# A nanobody against the strands and loops of BgtE-5665

The surface that this nanobody covered on BgtE-5665, a protein from the powdery mildew fungus Blumeria, was made of β-strands and their neighbouring loops. It displayed aromatic side chains among acidic and basic ones. Every structure described here was predicted, and every outcome was inferred from those predictions, with nothing measured.

Target sequence: MKTFQIASIVAVLSFLKPIVAKKLFYCGPAEVSVEHVDSVAKYLWTHKIWTYQSDHEGAFPHYYGESDYGELRKFPLLPSGFVWTFGSFNHYVVSNEKGDYIKLYYVGTDGTVECDIPRD

Starting nanobody sequence: QVQLVESGGGLVQAGDSLRLSCAASGLTFSNSEMGWFRQAPGREREFVASISSSGSKTYGTDSVKGRFAISRDNAKNTMYLQMNSLKPEDTAVYYCAADENVDDGDYAFYWGQGTQVTVSS

Modelled complex:
């Protein structure tokens, strides 16, 4: 049906729910997506510890510590929404394997700041 | 000046054991997570094992589990890798690494120069 090609584009646009704006928030100078934070928090547990190595930044995922939520690991976050694989970063996520502990940090010139991730 | 100096490498036969040491200076060893990496010719450097600053938590890649044991002595600023039941596939340059926590969430990462381990069949 000819309508499938044009109708697919139009039908997709017609059937799409309004695109909900990404939930964005500032963490230091950068605007970050809550969905991206949660994605990185889960992503880092899909790789073995120290899978990615960087001469200047260490190896990631990186052991961070123990908590009431179990083991915590650290992984760089790029505010752009791409997944970090090498190079410098100014943000990182700390999470447990279950995914019920997730923190975001910004490394600034005045030290490291925990960012408030808006929930709800 | 931070220095990580590996020792204990050498040529051995399959089934033999070796113990690697990494002597650290110029950093706060008790604030450092320590680890071993290895690189075989033509391959990417790979993680072998790591140990938390207190020594309470250790990790090892699957291919070395049950054969390699990492440990540390914070009084001597030294980390060890006990390598048992060595296989030709373990042949590599072994690197010590340190990730020093100099401030909450701020780290300084260092590499050693490496020690050769060669396992002949």
């Amino acid at each position: 049906m000819k309508t499938f090609q044009i109708a697919s584009i139009v039908a997709v646009l017609s059937f799409l729910k309004p695109i909900v704006a990404k939930k964005l928030f500032y963490c230091g100078p950068a605007e970050v997506s809550v969905e991206h934070v949660d994605s990185v928090a889960k992503y880092l547990w899909t790789h073995k510890i120290w899978t990615y190595q960087s001469d200047h930044e260490g190896a990631f995922p990186h052991y961070y510590g123990e908590s009431d939520y179990g083991e915590l690991r650290k992984f760089p976050l790029l505010p752009s929404g791409f997944v970090w694989t090498f190079g410098s970063f100014n943000h990182y996520v700390v999470s447990n394997e279950k995914g019920d502990y997730i923190k975001l940090y910004y490394v600034g010139t005045d030290g490291t700041v925990e960012c408030d991730i808006p929930r709800d | 000046q931070v220095q990580l100096v590996e020792s204990g490498g050498g040529l051995v036969q399959a089934g033999d054991s070796l113990r690697l040491s990494c002597a650290a200076s110029g950093l706060t060893f008790s604030n450092s997570e320590m680890g071993w990496f290895r690189q075989a010719p033509g391959r990417e450097r790979e993680f072998v094992a790591s140990i938390s600053s207190s020594g309470s938590k250790t990790y090892g890649t699957d291919s070395v589990k049950g054969r390699f044991a990492i440990s540390r002595d914070n009084a001597k600023n030294t980390m060890y890798l006990q390598m048992n039941s060595l296989k030709p596939e373990d042949t590599a340059v072994y690197y010590c690494a340190a990730d020093e926590n100099v401030d909450d969430g701020d780290y300084a990462f260092y590499w050693g120069q490496g020690t050769q381990v060669t396992v002949s069949s």

Residues were numbered sequentially along each chain, without an antibody numbering scheme. In the starting model, target Trp50 touched the nanobody's framework residues Phe37 and Phe47, along with Glu33 and Ser50 from its first and second complementarity-determining regions (CDR1 and CDR2). CDR2 also met target Tyr63 and Glu71, CDR3 reached target Gly58 and His62, and framework Asp62 formed a salt bridge with target Lys48. Each mutant was made from, and compared with, the best design up to that point, called the parent sequence.

## 1. Lys57Arg and Tyr59Gln

The mutant combining Lys57Arg and Tyr59Gln in CDR2 underperformed the parent sequence in silico. Lys57 had rested on target Tyr63 and formed a salt bridge with target Glu71. Tyr59 had packed against target Ile49, Tyr63 and Glu71, hydrogen bonding to the last. The mutant could not be placed on the target with confidence. Arginine kept the positive charge in a different shape, while glutamine gave up the aromatic ring, and either could have disturbed the fit. Neither change was kept.

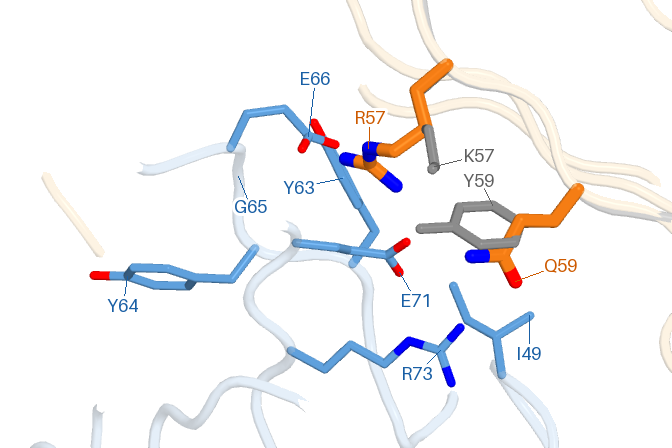
Lys57Arg and Tyr59Gln are laid onto the earlier design's pose, with old side chains in gray, new ones in orange and target residues, including Ile49, Tyr63 and Glu71, in blue. The close-ups each come from a single predicted structure, whose polar contacts are dashed; some don't hold up in repeat predictions, and the text doesn't count them.

## 2. Glu33Ile

With Glu33Ile in CDR1, the nanobody underperformed in silico, and the change was dropped. Glu33 had lain against target Trp50 and His62, but no reliable arrangement emerged for isoleucine. A hydrophobic residue might have seemed a natural partner for these rings. Its branching near the backbone may have fitted poorly, however, or the site may have favored the polar end of glutamate.

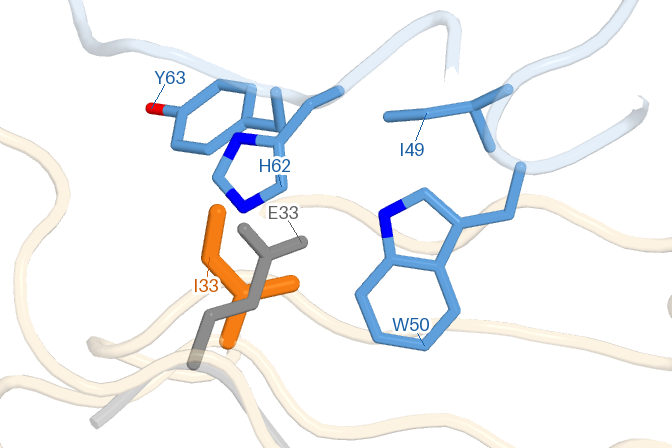
Glu33Ile is shown with target Ile49, Trp50, His62 and Tyr63.

## 3. Asp104Gly and Tyr107Trp

Asp104Gly and Tyr107Trp, made together in CDR3, underperformed the parent sequence in silico and were discarded. Asp104 had only grazed target Thr112, as Tyr107 had grazed target Lys74, and the mutant's position was uncertain. Such light contacts did not explain the result. Glycine could have loosened the loop, or tryptophan could have crowded it.

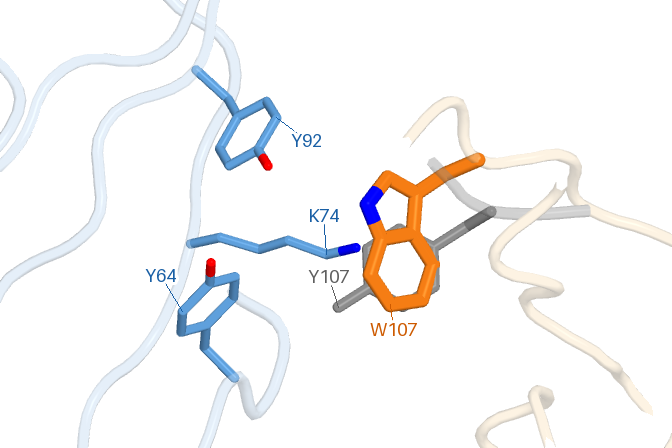
Tyr107Trp is shown with target Tyr64, Lys74 and Tyr92.

## 4. Phe109Ala

The CDR3 change Phe109Ala gave a mutant that underperformed in silico. Phe109 had packed on target Gly58, where the absence of a side chain could let a flat ring approach the backbone closely. With alanine, the complex was no longer modelled with confidence. A methyl group was probably too small to cover that surface, and the phenylalanine stayed.

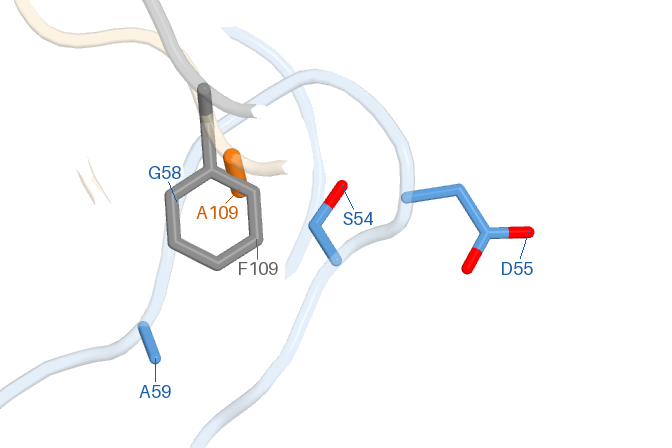
Phe109Ala appears beside target Ser54, Asp55, Gly58 and Ala59.

## 5. Ser50Gly

Ser50Gly, in CDR2, underperformed the parent sequence in silico and was not retained. The nanobody's Ser50 had sat against the target's Trp50, whereas the glycine mutant had no dependable placement. Small as it was, the serine may have filled a useful space beside the indole ring. Glycine may also have made the local backbone more mobile.

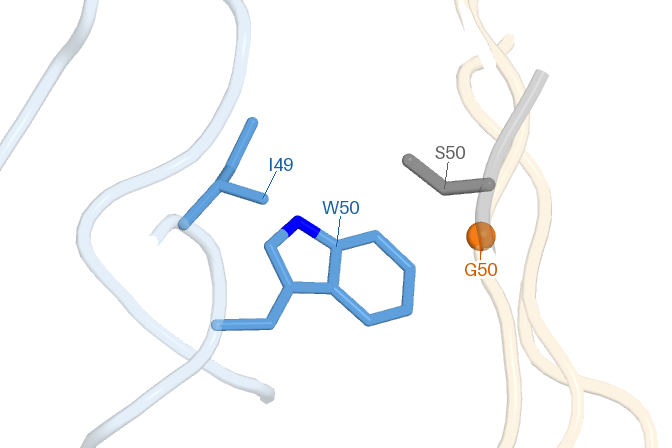
The nanobody change Ser50Gly is shown with target Ile49 and Trp50.

## 6. Ser52Asn

When Ser52Asn was introduced into CDR2, the design underperformed in silico. Ser52 had packed against target Tyr63, and no trustworthy contacts could be assigned to its replacement. Both residues were polar and uncharged, so the larger size or different geometry of the amide was a plausible cause. The parent sequence kept its serine.

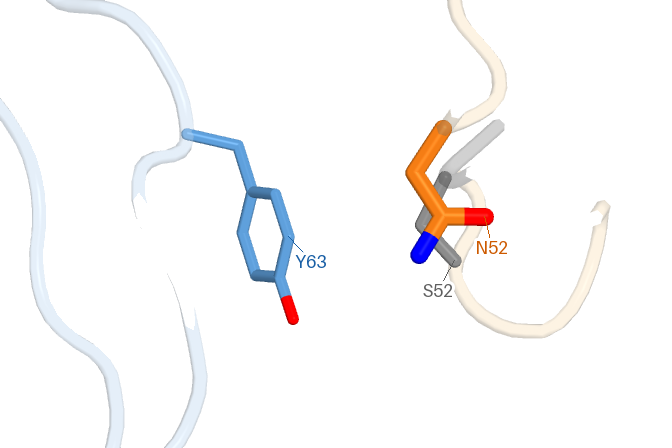
Ser52Asn appears next to target Tyr63.

## 7. Asp99Tyr and Asp104Tyr

The double CDR3 mutant carrying Asp99Tyr and Asp104Tyr underperformed in silico and was set aside. Asp99 had packed on target His62 and hydrogen bonded to it, while Asp104 had brushed target Thr112. The prediction gave no convincing complex for the mutant. Each change replaced a compact acid with a bulky ring, which may have been hard to accommodate, but their effects could not be separated.

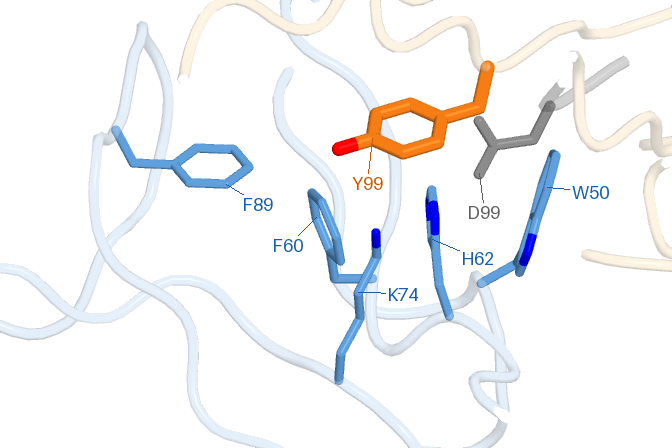
Asp99Tyr is shown among target Trp50, Phe60, His62, Lys74 and Phe89.

## 8. Lys57Ser

Lys57Ser, a single change in CDR2, underperformed the parent sequence in silico. Lysine had offered a hydrocarbon stem to target Tyr63 and a positive tip to target Glu71. Serine had neither the reach nor the charge, and the mutant's orientation was left in doubt. The result suggested that the packing, the salt bridge or both mattered, and Lys57 remained.

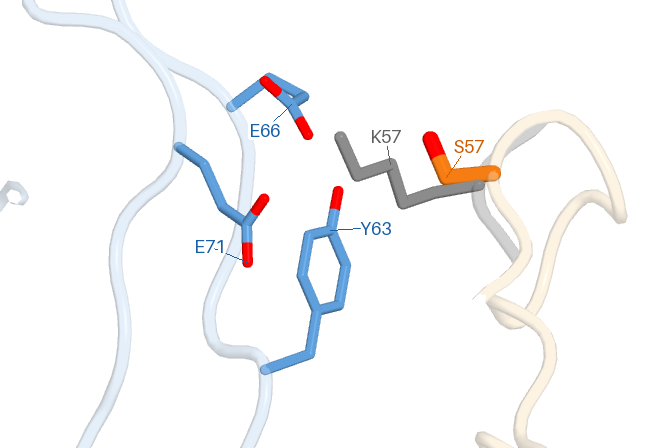
Lys57Ser is laid onto the earlier design's pose near target Tyr63, Glu66 and Glu71.

## 9. Asp106Val and Tyr107Ser

Asp106Val and Tyr107Ser, made together in CDR3, outperformed the parent sequence in silico. Asp106 had made no consistent contact, whereas Val106 lightly touched target Val107. At nanobody position 107, the tyrosine's glancing contact with target Lys74 gave way to equally light ones between serine and target His56, Glu57 and Gly58. Elsewhere, framework Trp111 began to pack on target Gln53.

Removing a charge and a large ring may have let the loop settle more comfortably, although neither change could be credited alone. Both entered the parent sequence.

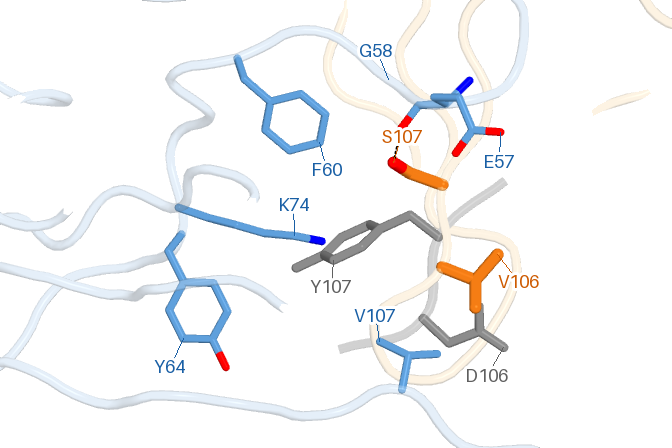
Tyr107Ser and Asp106Val are shown with target residues including Glu57, Gly58, Lys74 and Val107.

## 10. Asp99Trp and Asp104Ser

With Asp99Trp and Asp104Ser in CDR3, the nanobody underperformed in silico by a wide margin. In the updated parent sequence, Asp99 had packed on target Trp50 and His62 and hydrogen bonded to His62 and the backbone of target Ala59. Asp104 had been tied to target Thr112 by hydrogen bonds involving the backbone of each residue. The mutant lacked a reliable placement. Like tyrosine before it, tryptophan may have been too bulky at position 99, but both had been accompanied by a change at 104, so the cause remained open. The pair was rejected.

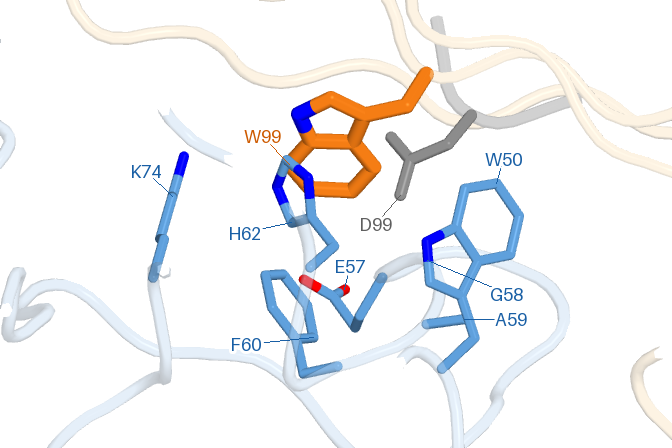
Asp99Trp is shown with target residues including Trp50, Gly58, Ala59 and His62.

## 11. Asp99Met

The CDR3 change Asp99Met gave a mutant that far outperformed the parent sequence in silico. Methionine surrendered the aspartate's hydrogen bonds to target Ala59 and His62, but it kept the packing on target Trp50 and His62 and extended it to Gly58 and Ala59. The nanobody's Phe109 also gained packing against target Asp55.

The likely explanation lay in the cost of stripping water from a carboxylate, which hydrogen bonds at an interface may repay only in part. Methionine avoided that cost, and its flexible, unbranched chain could follow the surface in a way that rigid aromatic rings perhaps could not. Met99 was carried forward.

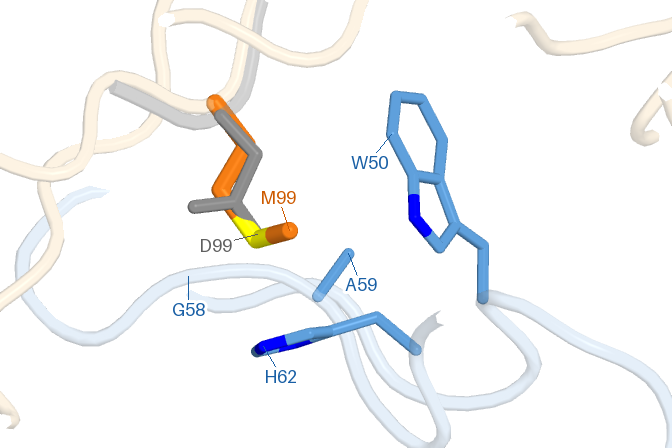
Asp99Met appears among target Trp50, Gly58, Ala59 and His62.

## 12. Ser50Asp and Asp104Glu

Ser50Asp in CDR2, paired with Asp104Glu in CDR3, underperformed heavily in silico. Ser50 had packed on target Trp50, and the backbone of Asp104 had hydrogen bonded to target Thr112. The mutant's contacts could not be established. Aspartate at position 50 would have brought a charge against a largely nonpolar surface, while glutamate at 104 kept its charge but lengthened the side chain. The former seemed the harsher change, though this mutant alone could not show it. Neither was adopted.

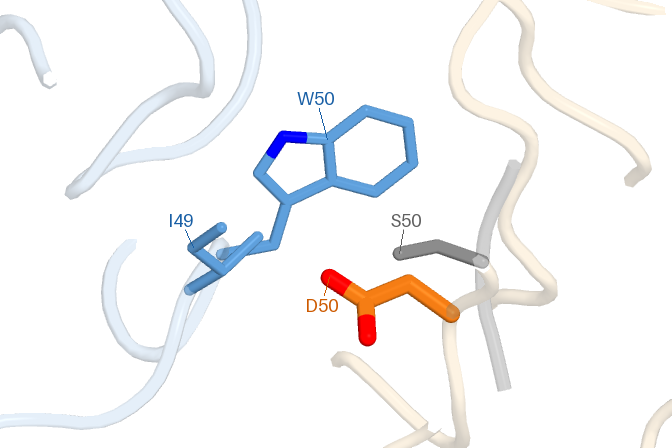
Ser50Asp in the nanobody is shown with target Ile49 and Trp50.

## 13. Val106Arg

When Val106Arg was introduced into CDR3, the design outperformed the parent sequence in silico. Valine had only skimmed target Val107. Arginine packed against it and also hydrogen bonded to target Asn90 and the backbone of target Phe89. The nanobody's Ser107 gained a hydrogen bond to the backbone of target Glu57, while Phe109 lost its packing on target Asp55.

Arginine seemed to suit the site because its long stem could supply nonpolar contact while its guanidinium group reached polar partners in a target loop. Arg106 joined the parent sequence.

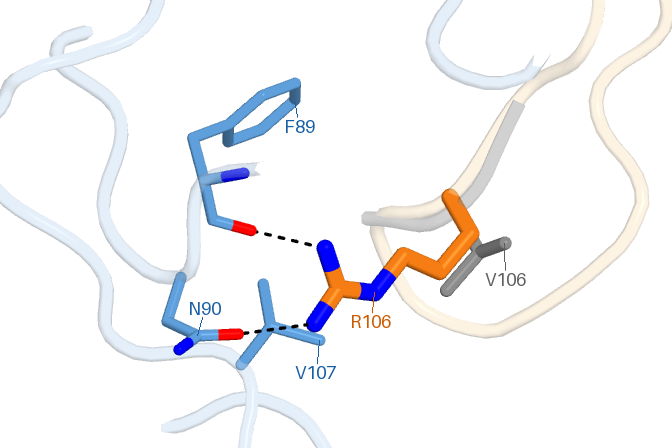
Val106Arg is shown with target Phe89, Asn90 and Val107.

## 14. Phe109His

Phe109His, in CDR3, greatly underperformed in silico and was discarded. In the parent sequence, Phe109 had packed against target Trp50, Gln53, Gly58 and Ala59 and shared a main-chain hydrogen bond with target Asp55. No well-defined complex was obtained with histidine, whose ring was smaller and more polar. Together with the alanine result, this pointed to a need for a sizeable hydrophobic side chain.

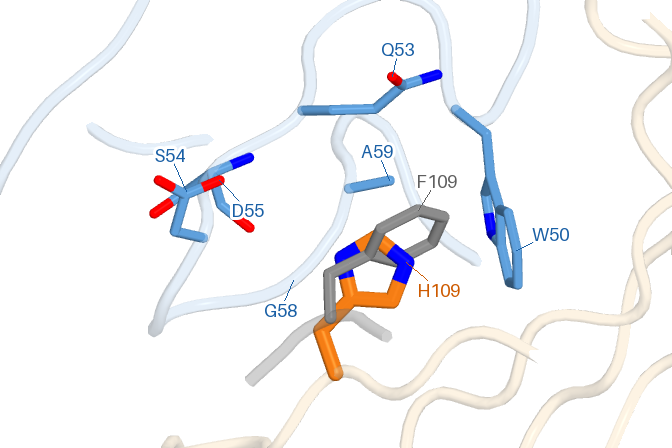
Phe109His appears with target residues including Trp50, Gln53, Asp55, Gly58 and Ala59.

## 15. Ser50Asp

Made alone, the CDR2 change Ser50Asp underperformed the parent sequence in silico by a large margin and was not kept. Serine had rested against target Trp50, whereas the aspartate mutant could not be confidently positioned. This change was therefore enough to cause a large setback without Asp104Glu. With the glycine result, it suggested that the site favored a side chain, but a small and uncharged one.

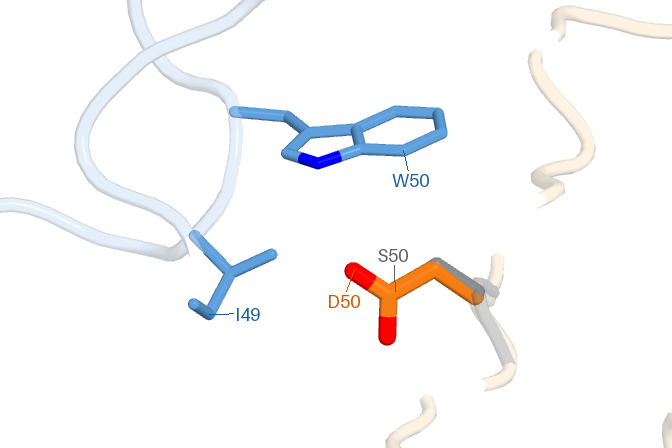
Ser50Asp is laid onto the earlier design's pose beside target Ile49 and Trp50.

## The resulting design

The best design was the mutant from section 13, which differed from the starting nanobody by Asp99Met, Asp106Arg and Tyr107Ser, all in CDR3. It far outperformed the start in silico, and its interface was predicted with confidence.

Final nanobody sequence: QVQLVESGGGLVQAGDSLRLSCAASGLTFSNSEMGWFRQAPGREREFVASISSSGSKTYGTDSVKGRFAISRDNAKNTMYLQMNSLKPEDTAVYYCAAMENVDDGRSAFYWGQGTQVTVSS

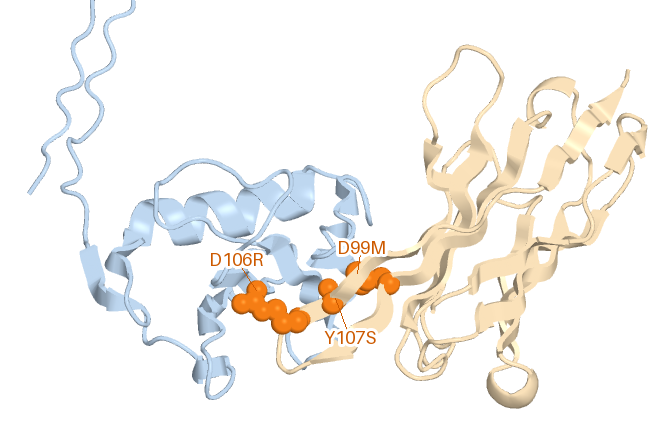
The whole final complex is shown with the target in pale blue, the nanobody in pale orange and the side chains that differ from the start as orange spheres.

## What the predictions favored

The modelled interface centred on target Trp50, surrounded by nanobody Glu33, Phe37, Phe47, Ser50, Met99 and Phe109. Here the predictions favored a flexible nonpolar chain at 99, a hydrophobic ring at 109, a small neutral side chain at 50, and glutamate over isoleucine at 33. The framework aromatics, including Trp111 on target Gln53, contributed packing but were never varied.

Around target Tyr63, the predictions favored the original CDR2: a small Ser52, an aromatic Tyr59 (changed only in combination) and a long, positive Lys57, which formed salt bridges with target Glu66 and Glu71 in the final model. In CDR3 they favored a long hydrogen-bond donor at 106, reaching target Phe89 and Asn90. Ser107 and Asp104 hydrogen bonded to target Glu57 and Thr112 respectively, although neither position was tested alone.

The predictions argued against an acid beside target Trp50 at nanobody position 50 or 99, and against trimming the side chains at 50, 57 or 109. Less certainly, because the changes came in pairs, they also disfavored large rings at 99 and replacement of Asp104.